# Fitting an antibody to a charged helix on chitinase

How does a protein grip a surface that mixes opposite charges with very small side chains? This site on a flowering-plant chitinase poses that problem. Acidic and basic groups interrupt the alanine, glycine and isoleucine of a helix, and any charge the binder shields from water needs a compensating partner.

Target sequence: MTGQWTPNGNDLVASDATVSFKTAFWFWMTPQSPKPSCHAVITGQWTPSADDQAAGRVPGYGEITNIINGGVECGHGADDKVADRIGFYKRYCDMLGVSYGDNLDCYNQRPYPPS

Starting antibody Fv: VH: DVQLQESGPSLVKPSQTLSLTCSVTGDSITSGDWSWIRKFPGNRLEYMGYVSSSGKTYYNPSLKSRISITRDTSKNQYYLDLNSVTTEDTATYYCANTPNFYWGQGTLVTVSA VL: DIVLTQSPATLSVTPGNSVSLSCRASQSVVELLHWYQQKSHESPRLLIKYADELDSGIPSRFRGRGRGTRFRLSINSVETEDFGMYFCQQRFDELKTFGGGTKLEIK

Folding the sequences together gives this model.
Amino acid sequence: MTGQWTPNGNDLVASDATVSFKTAFWFWMTPQSPKPSCHAVITGQWTPSADDQAAGRVPGYGEITNIINGGVECGHGADDKVADRIGFYKRYCDMLGVSYGDNLDCYNQRPYPPS
Amino acid sequence: DVQLQESGPSLVKPSQTLSLTCSVTGDSITSGDWSWIRKFPGNRLEYMGYVSSSGKTYYNPSLKSRISITRDTSKNQYYLDLNSVTTEDTATYYCANTPNFYWGQGTLVTVSA
Amino acid sequence: DIVLTQSPATLSVTPGNSVSLSCRASQSVVELLHWYQQKSHESPRLLIKYADELDSGIPSRFRGRGRGTRFRLSINSVETEDFGMYFCQQRFDELKTFGGGTKLEIK
């Protein structure tokens, strides 16, 4: 089973893989108020605030997408970039032997406001 | 080696409940998703639903009012109940696993008066 | 629901010739499309996973391609043991639908 990205993805840029990984890892681990860290979300350590609940933000991969790029991708209903992220996420979960969990899209989650 | 084995009756009367058991060896049913799939005469496959590693269920909307998938983690088994069957429910029933691609041998269930 | 449409419904071929089977999805399944072979009275046998990844023990004459909504299974130099039904399945959605199948039969 391959764990490697293909350059064929609609939203992927293969030439910047090392730089993109280091930046994504730091962002993954670092909360940026009012956003939780992606790590806290995926490990079940994040409890949605009242504002999050009103915005439809719930634990799951969809919230990860909202943290990363929600202003572009979330809250508009079905979105091709969101579908691509879910496809990669599922393939990685399959490789690791872990469940996808619930709430995989952010189609109906309100984005975080700009800082 | 993971093995899945379907068991249950081969003949069910219309309006009754079809009940099947899948016995799993070589892996825990608390790992992965555990599905029921059926193959009709004429070679059409239908995904029926699953029970997840956490015990949550998903059902094909076409069956949602009639289907129940449950499990017993102490026996490492999961179950299909399909209510109010008709002759159109005659099929070979398979249990299967996700994310892996393990399938049982299948069991033919005929719905006939 | 994601509908998978396989074509042709039946494909007649002389052993030694090559064939290509089509699977089209009603919406993107990205690469989460898998191919099975099923012979009479057997469980489905996985051939290709994730659109193009050959399963262990499957002959190299089988090849998968595609992404998004259009996928193909190719068999180079069909052998007599290759005759049977071929199904695609998507595992992108919770409802993991199958195509209607292509029957590969001897010409």

HC and LC denote the binder's heavy and light chains, each numbered sequentially. All structures and binding outcomes here are computational estimates, and none has been measured.

The target helix presents D80, A83, D84, I86, G87, F88, K90, R91 and D94, with A78 and S99 to D102 in nearby loops. Initially, LC E31 and E53 pair with target R91, LC Y50 hydrogen-bonds to target D94, and LC F92 covers target A83 and I86. HC K56 pairs with target D102. Each variant is compared with the parent sequence, meaning the best design so far.

## 1. A ring in CDR-H1

HC D33Y leaves the binder's predicted hold looser than the parent's. The aspartate has no steady target contact, and the tyrosine variant cannot be placed reliably, so contacts offer no explanation.

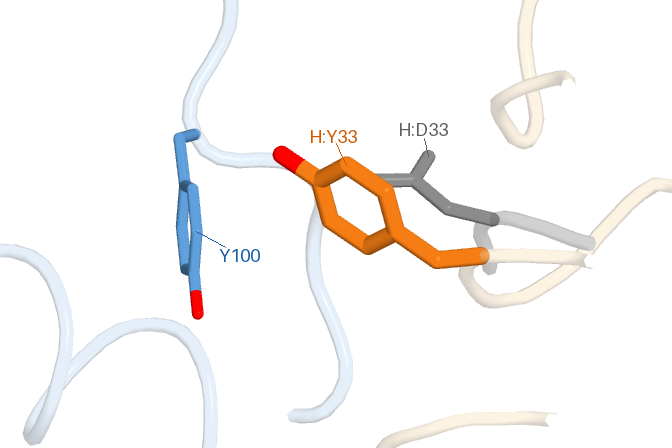
HC D33Y overlaid on the parent's pose near target Y100, with the old side chain gray, the new one orange and the target blue. In every panel, a dashed line is a polar contact in that particular model; the text follows the consensus of the predictions, so the two can differ.

## 2. Both first loops

Here is what HC D33Y with LC S28W/V30A/E31V does: it raises predicted affinity. Where LC S28 had no steady partner, W28 lies against target D80, A83 and D84 and hydrogen-bonds to D84. LC A30 only grazes the helix, and HC Y33 brushes target S99. The salt bridges from LC 31 and HC K56 disappear.

The broad indole plausibly outweighs these losses, though no change is isolated. This variant becomes the parent sequence.

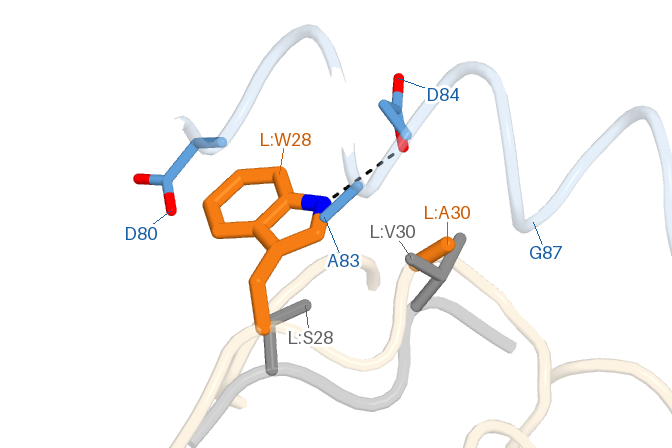
LC S28W/V30A beside target D80, A83, D84 and G87.

## 3. Asparagine and isoleucine

The binder is altered by HC P99N and LC W28I, and its modelled grip loosens. HC N99 loses proline's packing against target D94. LC I28 still reaches target D80 and A83 but, smaller and lacking a side-chain donor, loses D84. Either loss could matter.

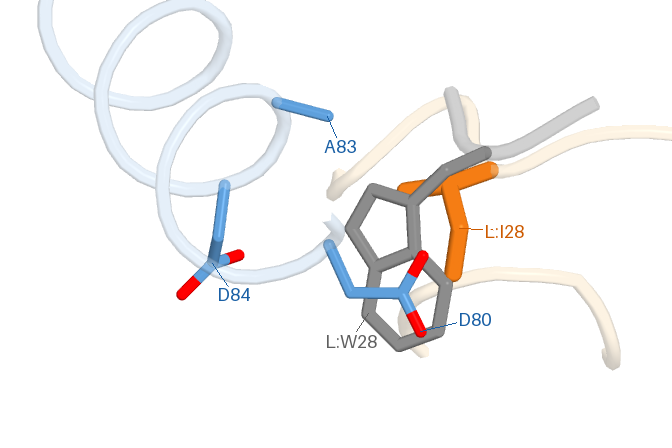
LC W28I beside target D80, A83 and D84.

## 4. An acid in CDR-L1

LC V31D leaves the predicted hold weaker. Valine hardly reaches target R91, whereas aspartate forms a salt bridge with it. HC Y33 also gains packing on target Y100, and LC R67 on target F88. These gains do not explain the decline, although the cost of dehydrating a carboxylate may contribute.

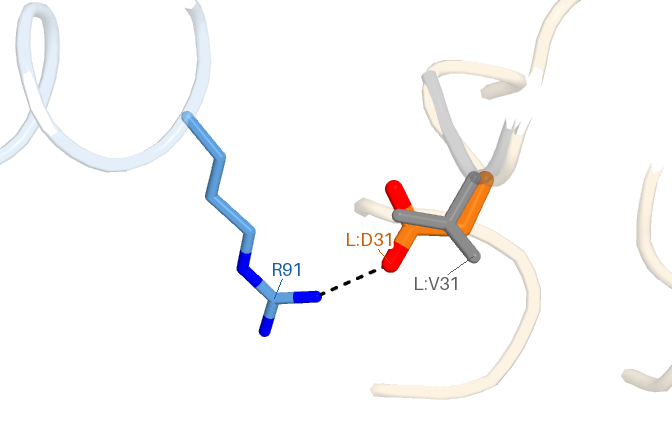
LC V31D beside target R91.

## 5. Redistributing bulk

LC L32F/F92V sharply lowers predicted affinity, leaving no dependable model of the complex. In the parent, LC L32 rests on target G87 and K90, while LC F92 covers A83 and I86 and makes a backbone hydrogen bond to K90. A ring may crowd the first site, or valine may underfill the second.

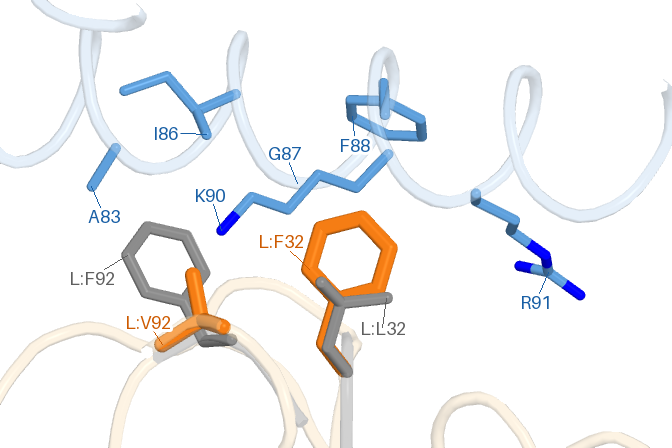
LC L32F/F92V overlaid on the parent's pose at target A83, I86, G87 and K90.

## 6. Charges and smaller side chains

With HC Y33E and LC L32K/Y50G/F92I, the computed grip loosens greatly and the docking is uncertain. Glycine removes LC Y50's packing on target R91 and its bond to D94. LC K32 could also repel target K90, but the effects cannot be separated.

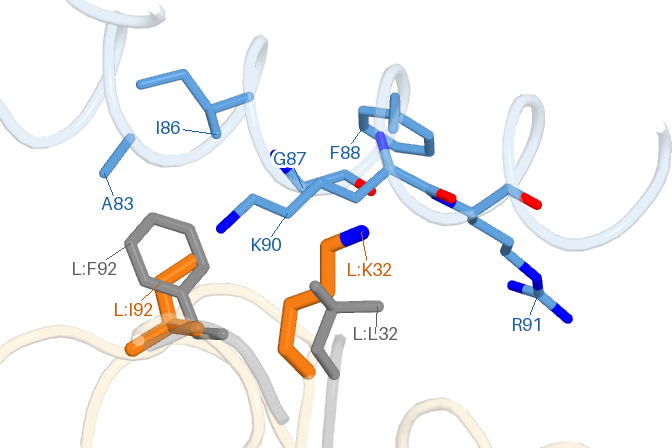
LC L32K/F92I overlaid on the parent's pose near target I86, G87, K90 and R91.

## 7. Exchanging rings and acids

HC K56R with LC Y50E/F92D/D93Y leaves the predicted hold far looser, with no trustworthy pose. HC K56 and LC D93 make only glancing contacts in the parent. The likelier costs are the acids, with LC E50 near acidic target D94 and LC D92 facing nonpolar A83 and I86.

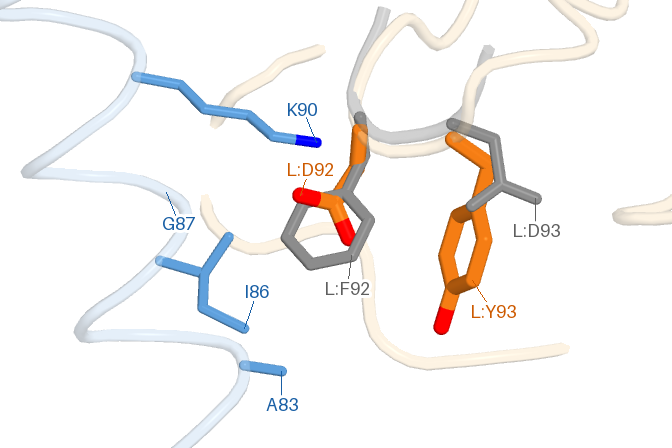
LC F92D/D93Y overlaid on the parent's pose at target A83, I86, G87 and K90.

## 8. Two conservative changes

LC Y50F/F92L greatly lowers expected affinity, and no reliable pose emerges. LC F50 keeps the ring but lacks the hydroxyl suited to bonding with target D94. LC L92 stays hydrophobic but has a different shape. This variant alone cannot tell us which matters.

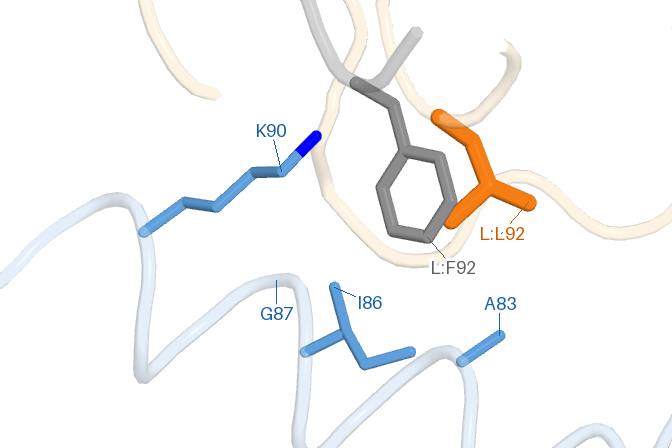
LC F92L overlaid on the parent's pose at target A83, I86, G87 and K90.

## 9. An amide in CDR-L2

The binder receives LC Y50Q, and its predicted grip loosens drastically, with no clear placement on the target. Glutamine can donate hydrogen bonds, but probably cannot match tyrosine's combination of a flat face against target R91 and a hydroxyl held toward D94.

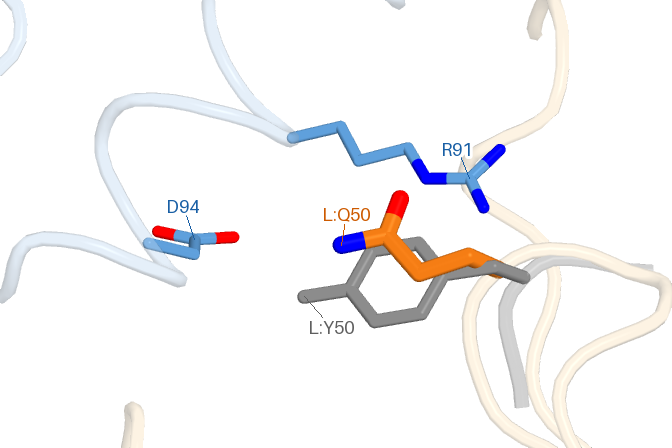
LC Y50Q beside target R91 and D94.

## 10. Tyrosine and arginine

LC W28Y/A30R leaves the modelled hold much weaker and the pose unresolved. Tyrosine may not reproduce the indole's fit over target D80, A83 and D84. LC A30 sits by target G87, where the helix backbone is exposed and arginine may lack room.

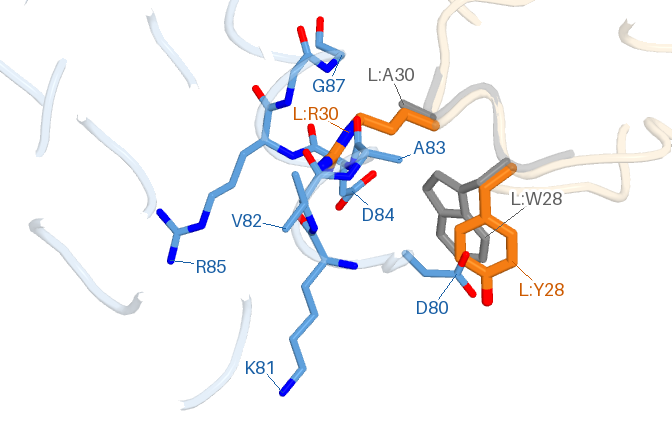
LC W28Y/A30R overlaid on the parent's pose along target D80 to G87.

## 11. Leucine in CDR-L3

Here is what LC F92L does alone: it raises predicted affinity. Leucine keeps the packing on target A83 and I86 and the backbone bond to K90. Meanwhile, HC Y33 gains hydrogen bonds to target S99 and the Y100 backbone, and packs against Y100. The smaller side chain may let the whole Fv settle differently.

This variant becomes the parent sequence. It also points to LC Y50F as the damaging change in variant 8.

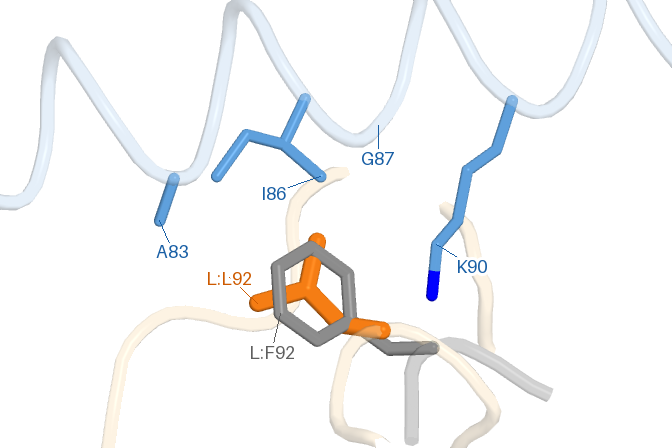
LC F92L beside target A83, I86, G87 and K90.

## 12. Changes across three loops

HC P99S with LC Y50E/D93W/K96Y loosens the computed grip. LC W93 gains packing on target A83, I86 and Y107, LC Y96 skims K90 and Y100, and HC S31 bonds to the target G97 backbone. However, LC E50 keeps only target R91, losing D94, and HC S99 scarcely reaches D94. Losing hold of that aspartate plausibly outweighs the gains.

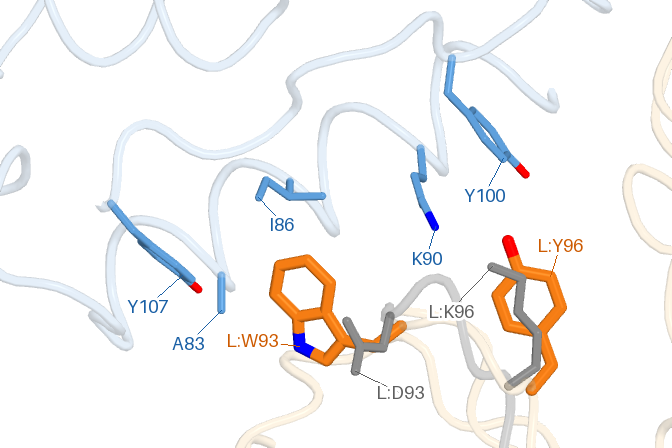
LC D93W/K96Y among target A83, I86, K90, Y100 and Y107.

## 13. Aspartate and threonine

LC V31D/R91T leaves the predicted hold tighter. LC D31 forms a salt bridge with target R91, while LC T91 keeps the backbone bond to target K90. LC A30 loses packing on target D84.

Removing the binder's arginine may ease repulsion from this basic patch. Since LC V31D was unfavorable in variant 4, its value seems to depend on context, which now includes both LC T91 and L92. Both changes enter the parent sequence.

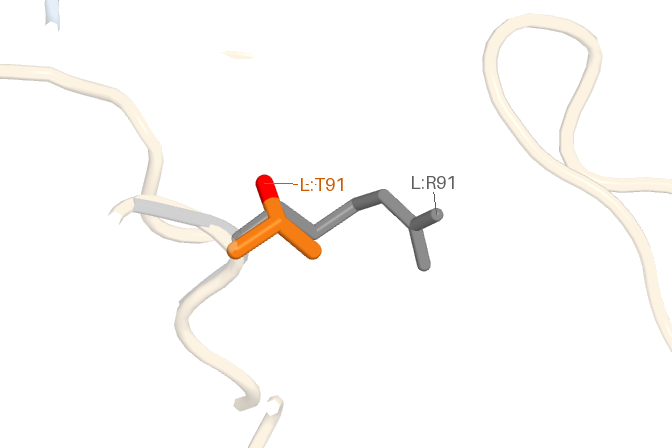
LC R91T, with no target residue close enough to be drawn.

## 14. Aliphatic side chains

HC Y33I/P99L with LC Y50L/L92I lowers predicted affinity steeply, and no convincing pose remains. Aliphatic side chains cannot supply the hydrogen bonds from HC Y33 to the target loop or from LC Y50 to target D94. Packing may suffer at the other two positions as well.

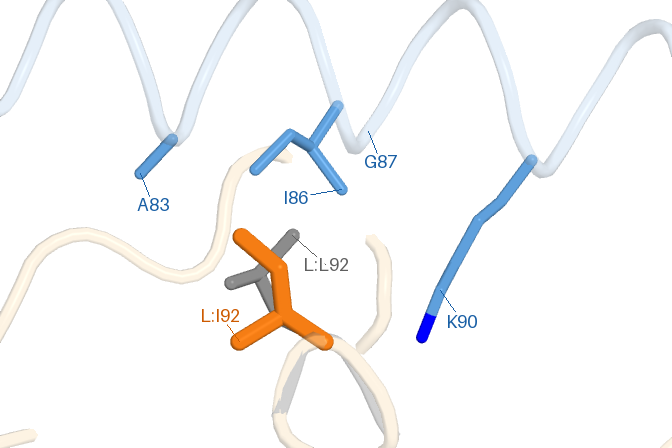
LC L92I overlaid on the parent's pose at target A83, I86, G87 and K90.

## 15. The first two light-chain loops

The binder takes LC Q27E/A30Y/D31S/Y50N, and its expected grip becomes far looser, without a reliable pose. LC Q27 only brushes target A78 in the parent. More likely causes are crowding by LC Y30, the lost charge opposite target R91, and LC N50's shorter reach toward D94.

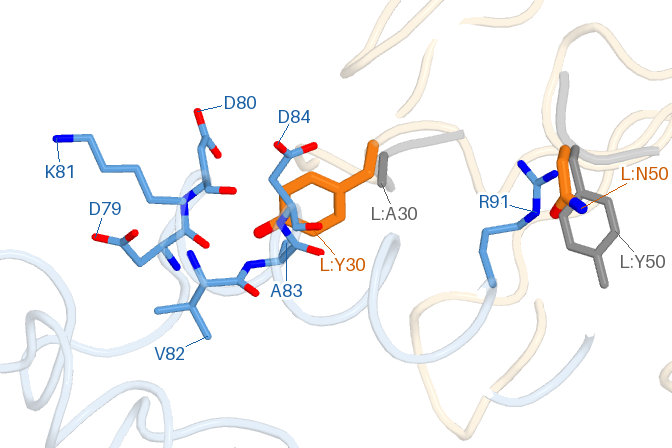
LC A30Y/Y50N overlaid on the parent's pose near target D80, A83, D84 and R91.

## 16. Phenylalanine and isoleucine

LC W28F/Y50I leaves the predicted hold much looser and the placement uncertain. Neither new side chain can donate a hydrogen bond, which probably costs the bonds to both target D84 and D94.

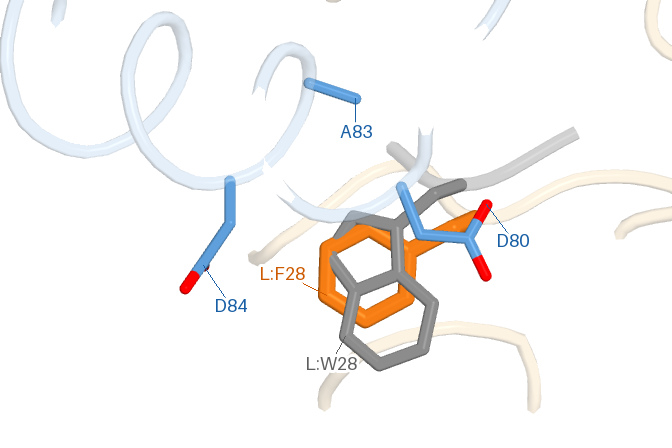
LC W28F overlaid on the parent's pose at target D80, A83 and D84.

## 17. A shorter acid

LC E94D keeps predicted affinity about the same. Neither side chain contacts the target steadily, and the charge is preserved. The parent sequence stays.

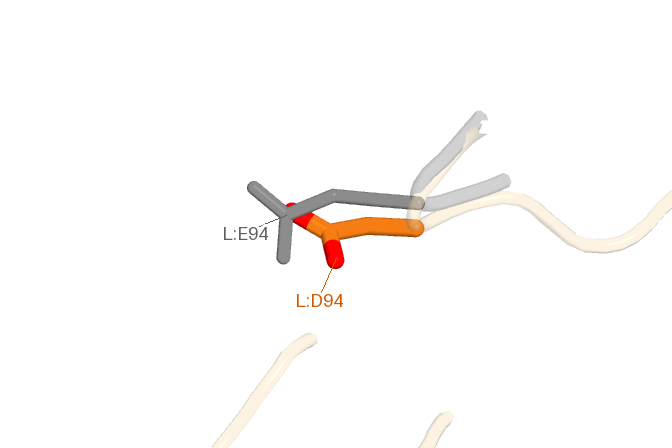
LC E94D, with no target residue close enough to be drawn.

## What this target asks of a binder

Variant 13 is the best overall, with a confidently modelled interface and far stronger predicted binding than the start. It carries HC D33Y and LC S28W/V30A/E31D/R91T/F92L.

Final sequence: VH: DVQLQESGPSLVKPSQTLSLTCSVTGDSITSGYWSWIRKFPGNRLEYMGYVSSSGKTYYNPSLKSRISITRDTSKNQYYLDLNSVTTEDTATYYCANTPNFYWGQGTLVTVSA VL: DIVLTQSPATLSVTPGNSVSLSCRASQWVADLLHWYQQKSHESPRLLIKYADELDSGIPSRFRGRGRGTRFRLSINSVETEDFGMYFCQQTLDELKTFGGGTKLEIK

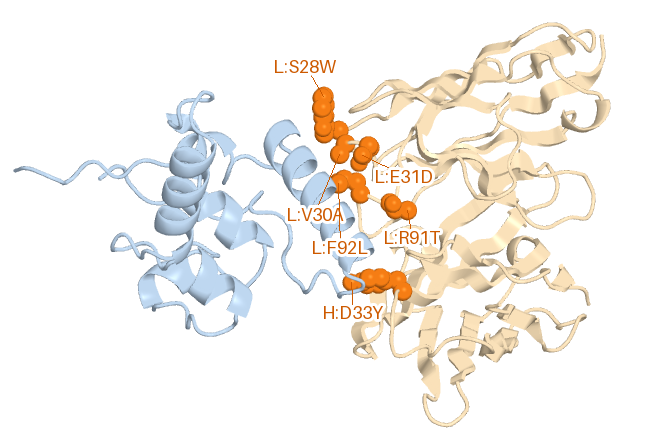
The final complex, with the target pale blue, the binder pale orange and changed side chains as orange spheres.

The predictions favor aromatic side chains that both pack and hydrogen-bond. LC W28 serves target D84, LC Y50 spans target R91 and D94, and HC Y33 engages target S99 and Y100. Evidence is strongest for LC Y50, since every variant replacing it fares worse.

Between these rings, the models favor moderate nonpolar bulk: LC L92 over target A83 and I86, LC L32 over G87 and K90, and HC P99 against D94. Complementary charges complete the interface, with LC D31 and E53 at target R91, framework LC R67 at D84, and HC K56 at D102. Neutral LC T91 keeps its backbone bond to target K90, although LC K96 still puts a like charge near that lysine.

The predictions discourage stripping donors from the rings and, more tentatively, adding bulk at LC 30 or 32 or a charge at LC 92. They also caution against assuming that an extra salt bridge will help regardless of its surroundings.